The target is a PemK-like protein from Actinomycetes: MSTAEPLAQGSIVWVEFDSRQEQGGRRPAVIVAGDDYLEVVNTRLIVVPVTSVDRGWPSRVEVTGGDLGQPSWAMTEQIRTVSRSRVVDRAGSVDAVTLRQIRTWVRDFLDRAIR

The starting binder, a nanobody numbered sequentially along its chain: EVQLQASGGGLVQAGGSLRLSCAASGRTSSIRLMAWFRQAPGKEREFVTAISRNGVWTSYTDSVKGRFTISRDNAKNTVYLEMNSLKPEDTAVYYCATTNSFPVSVSELEGTVDYWGQGTQVTVSS

Folding the sequences together gives this model.
Amino acid sequence: MSTAEPLAQGSIVWVEFDSRQEQGGRRPAVIVAGDDYLEVVNTRLIVVPVTSVDRGWPSRVEVTGGDLGQPSWAMTEQIRTVSRSRVVDRAGSVDAVTLRQIRTWVRDFLDRAIR
Amino acid sequence: EVQLQASGGGLVQAGGSLRLSCAASGRTSSIRLMAWFRQAPGKEREFVTAISRNGVWTSYTDSVKGRFTISRDNAKNTVYLEMNSLKPEDTAVYYCATTNSFPVSVSELEGTVDYWGQGTQVTVSS
Repeated sequence: MSTAEPLAQGSIVWVEFDSRQEQGGRRPAVIVAGDDYLEVVNTRLIVVPVTSVDRGWPSRVEVTGGDLGQPSWAMTEQIRTVSRSRVVDRAGSVDAVTLRQIRTWVRDFLDRAIR
Repeated sequence: EVQLQASGGGLVQAGGSLRLSCAASGRTSSIRLMAWFRQAPGKEREFVTAISRNGVWTSYTDSVKGRFTISRDNAKNTVYLEMNSLKPEDTAVYYCATTNSFPVSVSELEGTVDYWGQGTQVTVSS
């Protein structure tokens, strides 16, 4: 017996990002939306995209956990929504350390106001 | 309108240790990164290490990896630099710095610094 695991905060999904040219394509992303959002909003996900390029940026969290197969970084400064219809695959979930780090950066971006 | 007070410098023998402190006051809620730079006599100022305000990200220049550790005390708005296994080439004035800007790569960090401390002298004798 097998069941599909529901999408959750920290799930890694492969997303087909829109492009008019070949420069778009599939990229991994980490779901940052919480369970209440995921239950209520059935057409969208809130994600941070993942890159395999290490540029050393402070907001780029190294991904541990999941099944990406190569060193990867979550680009927490590039939070976005995507249609669930663009999810083409799954790659497990980030581990708890990675999720906490991603959430910390995202909260900092959302919570701090310019005074 | 951030003031930075660096302390803890001094004279030590090679192989010794020092702990630098940098206390921030004023509009500290705007700080995104805290960093240490150093300038040896006759040389350009160079990046040593940085830590994000939230503590998640740190970076070190190659020559200090494994010997220096940056940390912060969130309650005191203070960053520390533990320097171990000191070498004569670590001799420099050490400056703490903060930036309000984000995101910043290490290579761009110096140009984005918003506030500099006065510096504290570290001298490592051979």

Every structure and change in binding here was computed, not measured.

## Mutant 1

We began with isoleucine in place of the binder's Leu33 and phenylalanine in place of its Ser105. What they did, basically, was reduce predicted binding. Leu33, in CDR1, had rested against target Pro58, while Ser105, in CDR3, had no lasting partner. The mutant could not be placed reliably, so neither substitution could be singled out.

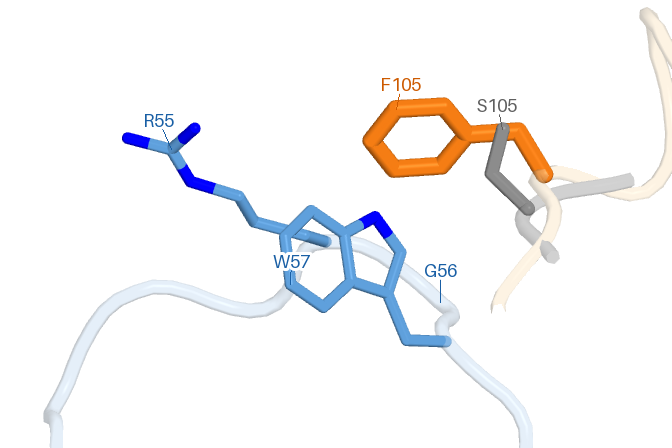
Phenylalanine in place of Ser105 near target Arg55, Gly56 and Trp57, with the old side chain gray, the new orange and the target blue. The close-ups each come from a single predicted structure, whose polar contacts are dashed; only those that persist from model to model count as bonds in the text.

## Mutant 2

Next came phenylalanine in place of binder Trp57 and isoleucine in place of Val104. Predicted binding was on par with the running best, still the starting design. The smaller ring in CDR2 kept its packing against target Pro58, suggesting that either aromatic could cover that proline. Isoleucine, like valine, only grazed the target's loop.

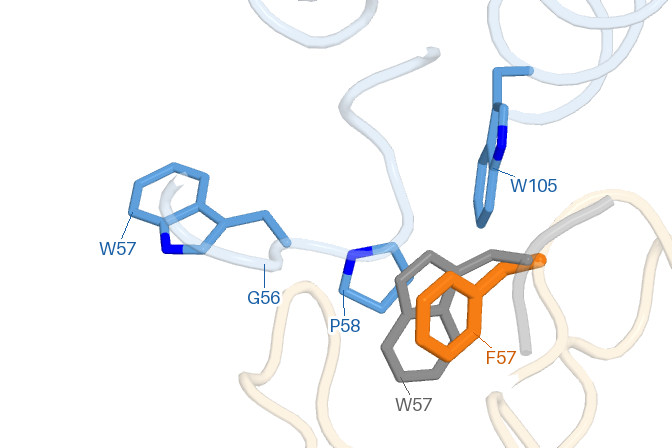
Phenylalanine in place of binder Trp57, with target Gly56, Trp57, Pro58 and Trp105.

## Mutant 3

With arginine in place of Ser29, glutamine in place of Arg53 and serine in place of Asn54, the modelled interaction lost strength. Ser29 had made a backbone hydrogen bond to target Arg112, whose positive charge also lay near Arg53. Asn54, in CDR2, had packed against target Thr104 and Trp105 and hydrogen-bonded to Asp108. No dependable complex emerged, but serine may have been too short to do the same.

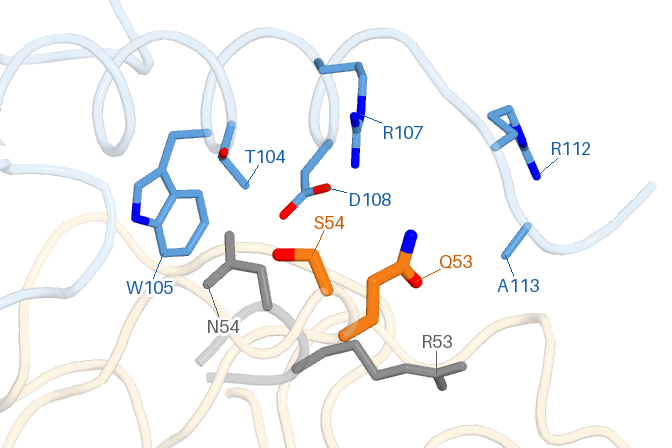
Serine in place of Asn54 and glutamine in place of Arg53, near target Thr104, Trp105, Asp108 and Arg112.

## Mutant 4

With serine in place of Arg53 and proline in place of Phe102, the predicted grip neither tightened nor loosened. The mutant shed a like charge near target Arg112, along with a CDR3 ring that had lain against target Pro58, Trp105 and Phe109. Its placement was uncertain, so contacts could not explain the tie.

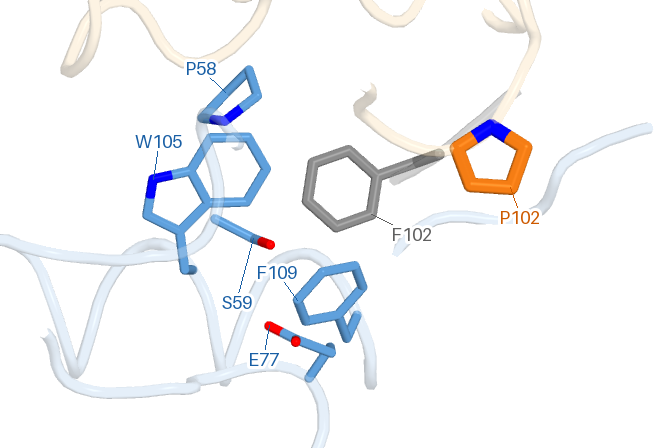
Proline in place of Phe102, with target Pro58, Ser59, Trp105 and Phe109.

## Mutant 5

Here we had tyrosine in place of Asn54, phenylalanine in place of binder Trp57 and isoleucine in place of Phe102. Their computed effect was to weaken binding, and no credible binding mode remained. Phenylalanine at 57 had been tolerated earlier, so suspicion fell on the other changes, which removed the amide bonded to target Asp108 and the ring against target Trp105 and Phe109.

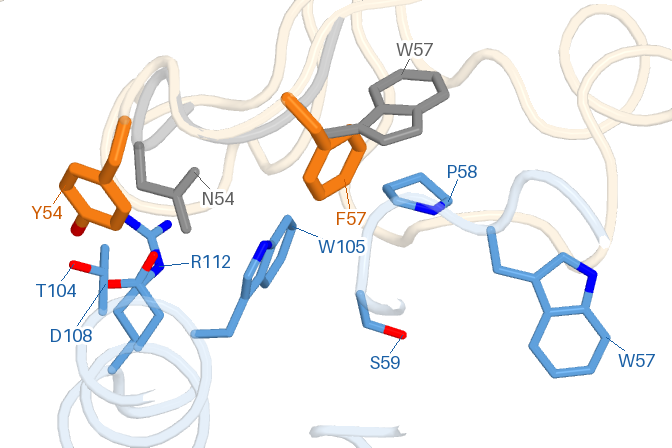
Phenylalanine in place of binder Trp57 and tyrosine in place of Asn54, overlaid on the earlier pose near target Pro58, Trp105 and Asp108.

## Mutant 6

This mutant carried valine in place of Ser29 and proline in place of Ser52, and its predicted binding was weaker than the running best's. The serines had met target Arg112 and Trp105, respectively. Proline restricts the backbone and might have distorted CDR2, though without a trustworthy structure that remained a guess.

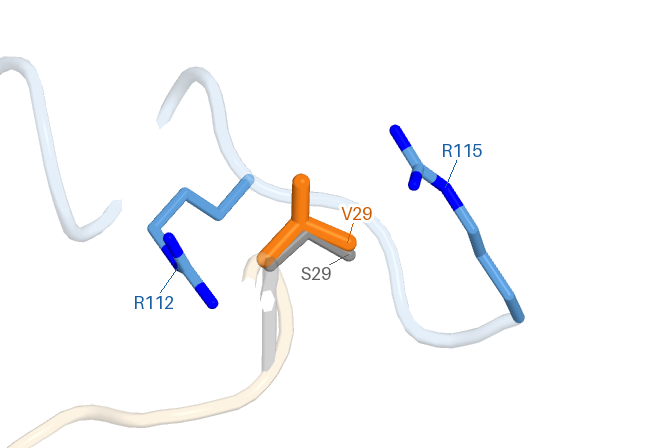
Valine in place of Ser29, overlaid on the earlier pose near target Arg112 and Arg115.

## Mutant 7

With isoleucine in place of Ser52 and tryptophan in place of Phe102, the computed interaction lost strength. Both original residues had packed against target Trp105, and both replacements were larger. Crowding was plausible, but the mutant's position was too uncertain to show it.

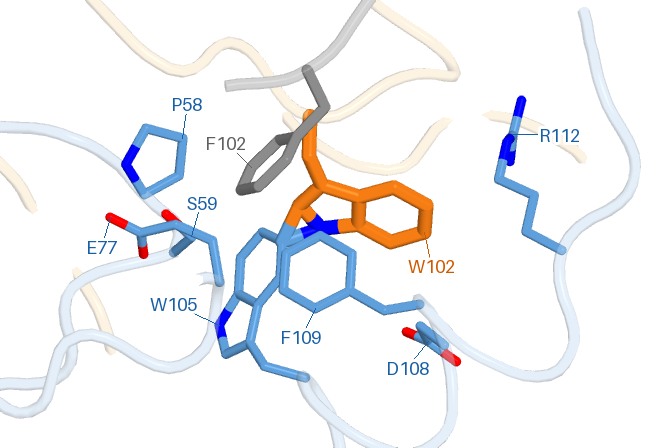
Tryptophan in place of Phe102, with target Pro58, Trp105 and Phe109.

## Mutant 8

Now take glycine in place of Ser29, alanine in place of Ile31 and tryptophan in place of Phe102. The modelled grip stayed about the same. Positions 29 and 31 lost touch with target Arg112, while Arg53 gained packing against it. The tryptophan kept target Trp105 and Phe109 but let go of Pro58. Since it could fit here, isoleucine at 52 looked the likelier trouble in the previous mutant.

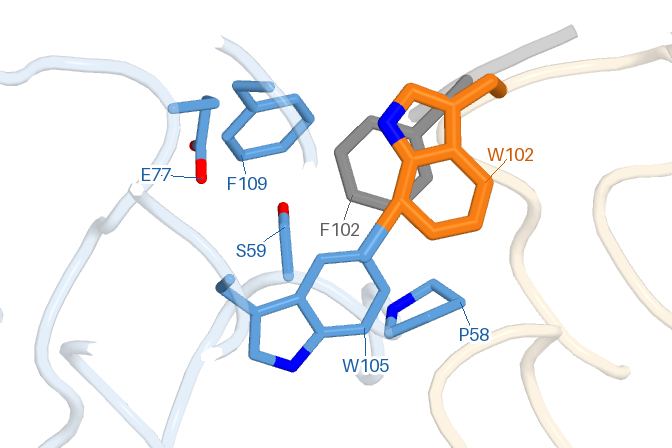
Tryptophan in place of Phe102, beside target Pro58, Ser59, Trp105 and Phe109.

## Mutant 9

What glycine in place of Ile31 and isoleucine in place of Arg32 did was boost predicted binding, making this the running best. Arg32 had held a positive charge near target Arg112, whereas isoleucine packed against target Trp105. Relief of that repulsion probably helped, though glycine came with it, giving up a faint contact with Arg112. Elsewhere, Arg53 formed a salt bridge with target Asp108, and Pro103 settled against target Trp57.

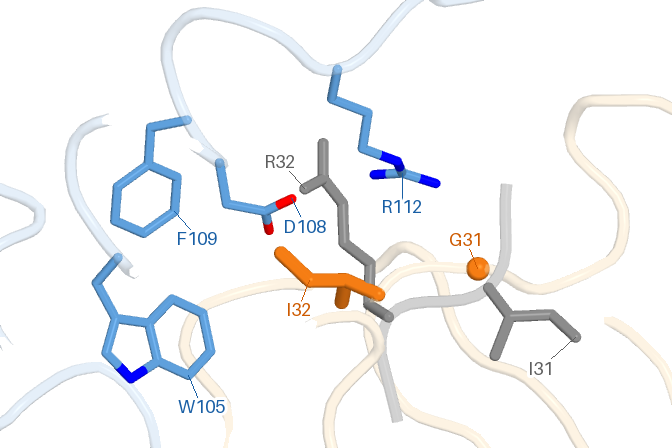
Isoleucine in place of Arg32 and glycine in place of Ile31, near target Trp105, Asp108, Phe109 and Arg112.

## Mutant 10

Next we had isoleucine in place of Gly31, serine in place of Arg53 and proline in place of Phe102. Predicted binding was far weaker than the running best's, with no convincing placement. Gly31 had lacked a steady partner, but Arg53 had bridged to target Asp108, and Phe102 had covered target Pro58, Ser59, Trp105 and Phe109. Changing both may have cost more now that the salt bridge was there to lose.

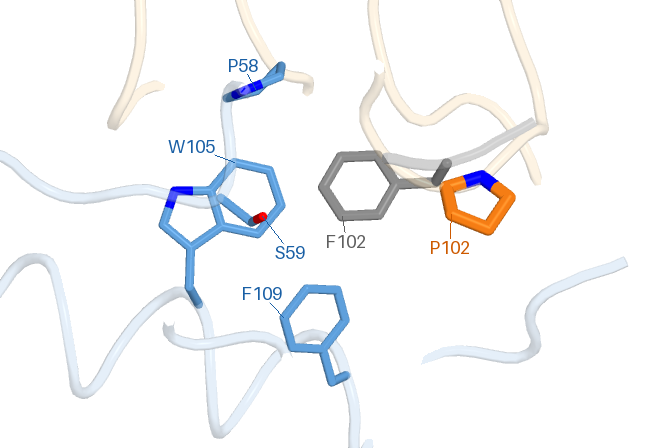
Proline in place of Phe102, beside target Pro58, Ser59, Trp105 and Phe109.

## Mutant 11

With leucine in place of Ile32, methionine in place of Pro103 and glutamine in place of binder Ser105, the modelled interaction gained strength, and this became the running best. Leucine lost the contact with target Trp105, and glutamine, like serine, merely brushed the target. The long, flexible methionine, however, kept target Trp57 and also reached Glu77. Phe102 gained backbone hydrogen bonds with target Ser59, and Asn54 bonded to target Asp108. Removing proline may have let CDR3 settle closer, although no mutant tested that alone.

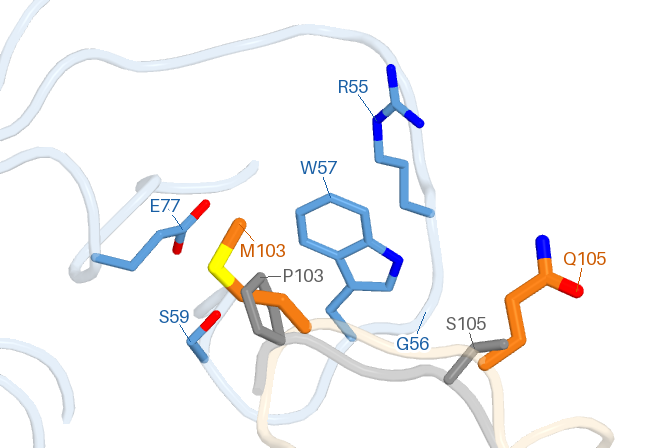
Methionine in place of Pro103 and glutamine in place of Ser105, with target Arg55, Trp57, Ser59 and Glu77.

## Mutant 12

With leucine in place of Ser30, tyrosine in place of Phe102 and tyrosine in place of Val104, the predicted grip loosened. Position 30 lost its light touch on target Arg112, and 104 stayed peripheral. Tyr102 gained target Pro58 but lost Trp105 and the backbone-to-backbone bond with Ser59. Met103 gained a backbone hydrogen bond to target Trp57 but left Glu77, and Asn54 lost its bond to target Asp108. The extra bulk may have shifted CDR3.

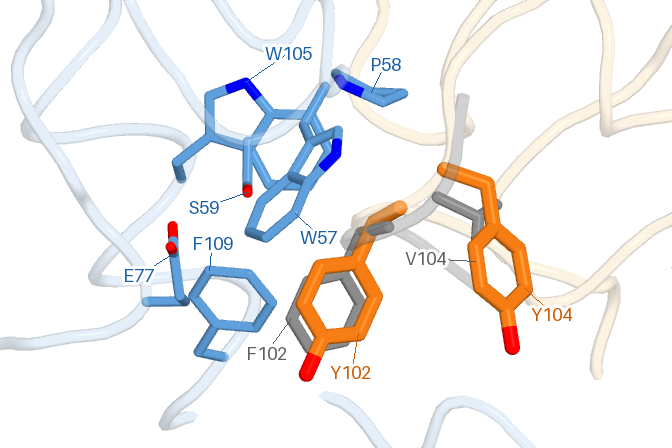
Tyrosines in place of Phe102 and Val104, near target Trp57, Pro58, Ser59, Trp105 and Phe109.

## Mutant 13

Then came isoleucine in place of Gly31, isoleucine in place of Leu32 and proline in place of Phe102. Together they boosted computed binding and gave a new running best. Position 31 still had no regular partner, but Ile32 packed against target Trp105 and Arg112. Pro102 lost the packing against target Ser59, yet kept the backbone bonds to it and the contacts with Trp105 and Phe109. An aromatic ring was apparently dispensable here. Unlike the earlier Pro102 mutants, this one had Arg53 and Met103, so context may have mattered.

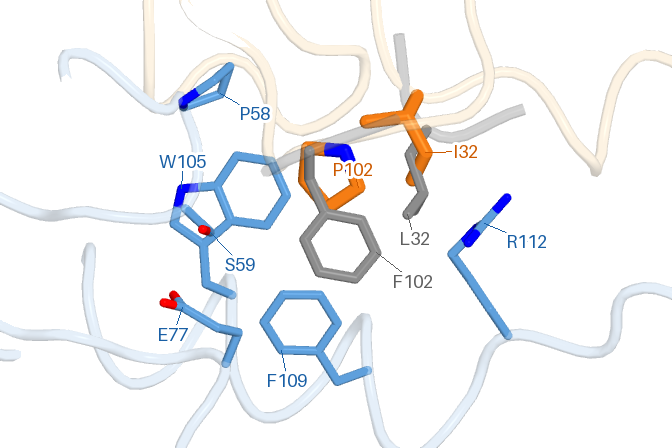
Proline in place of Phe102 and isoleucine in place of Leu32, with target Ser59, Trp105, Phe109 and Arg112.

## Mutant 14

This mutant had threonine in place of Ser101 and serine in place of Gln105. Its predicted binding was stronger, so it became the running best. Neither residue at 101 held a contact. Glutamine had skimmed the target's loop, whereas serine sat against target Gly56, perhaps because a short side chain could approach that exposed backbone. Ser29 gained a backbone hydrogen bond to target Arg112, while Pro102 lost one to target Ser59.

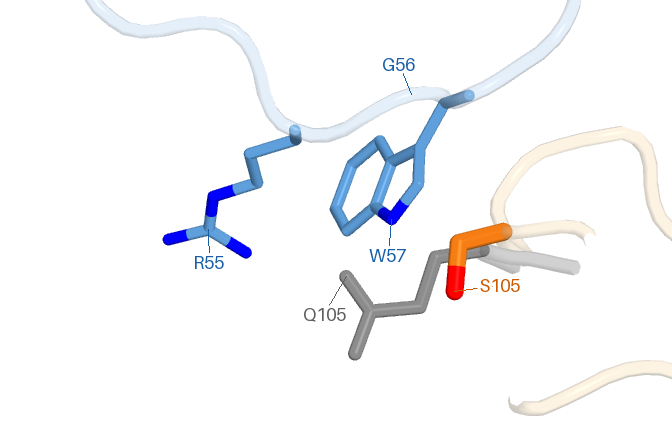
Serine in place of Gln105, with target Arg55, Gly56 and Trp57.

## Mutant 15

With phenylalanine in place of Ser52, alanine in place of binder Trp57 and leucine in place of Val106, the modelled interaction lost a great deal of strength. No reliable structure resulted. Val106 had hardly touched target Gly56, so the likelier causes were added bulk against target Trp105 and removal of the ring covering target Pro58.

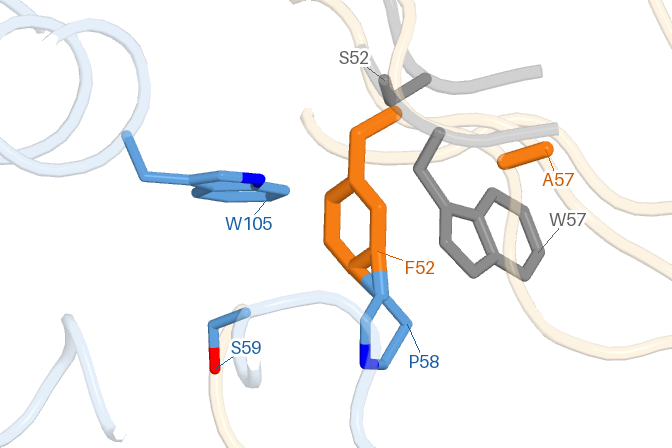
Phenylalanine in place of Ser52 and alanine in place of binder Trp57, near target Pro58, Ser59 and Trp105.

## Mutant 16

With serine in place of Arg53 and leucine in place of Glu110, the predicted grip was essentially unchanged, and the running best stayed. Arg53 had been near target Arg112 but no longer bridged to Asp108, which may explain why a serine that just grazed Arg112 sufficed. Position 110 made no persistent contact either way.

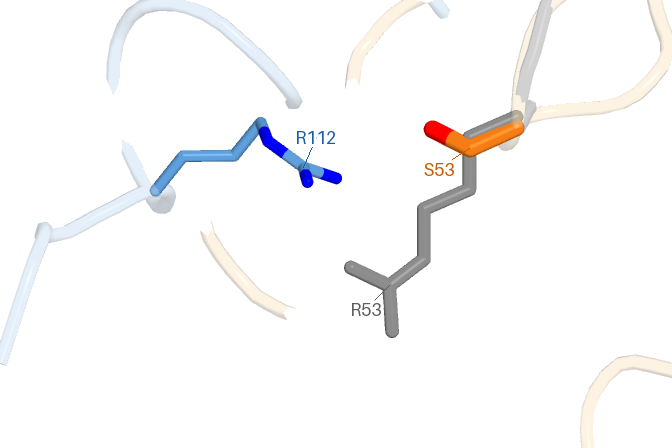
Serine in place of Arg53, beside target Arg112.

## What the target wants

The overall best was mutant 14: EVQLQASGGGLVQAGGSLRLSCAASGRTSSIILMAWFRQAPGKEREFVTAISRNGVWTSYTDSVKGRFTISRDNAKNTVYLEMNSLKPEDTAVYYCATTNTPMVSVSELEGTVDYWGQGTQVTVSS

It differed from the start by Ile32, Thr101, Pro102 and Met103. Its interface was modelled with confidence, and its predicted binding was far stronger.

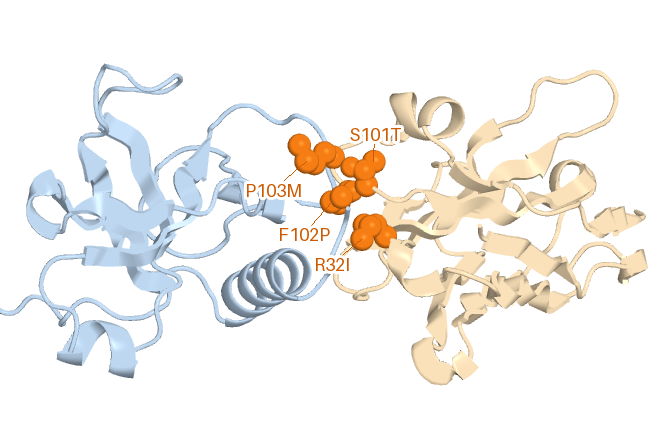
The final complex, with the target pale blue, the binder pale orange and side chains that differ from the start as orange spheres.

Substitutions always came in groups, so individual preferences remained inferences. Against the target's helical face, the predictions favored an uncharged, hydrophobic residue at binder position 32, with isoleucine reaching target Trp105 and Arg112. They favored keeping Ser52 small and retaining Asn54 and Val56 against target Trp105 and its neighbors, though Val56 was never varied. Position 102 suited a nonpolar ring against target Trp105 and Phe109, with proline favored only alongside Ile32, Arg53 and Met103.

Along the target's loops, the predictions favored binder Leu33 and an aromatic at 57 over target Pro58, methionine at 103 reaching target Trp57 and Glu77, and serine at 105 beside target Gly56. Binder Ser29 and Ser30 added backbone hydrogen bonds to target Arg112.

The things to avoid, as far as the predictions went, were positive charge at binder position 32, bulk or proline at 52, replacing Asn54, stripping the ring from 57, and removing Arg53 while it bridged to target Asp108.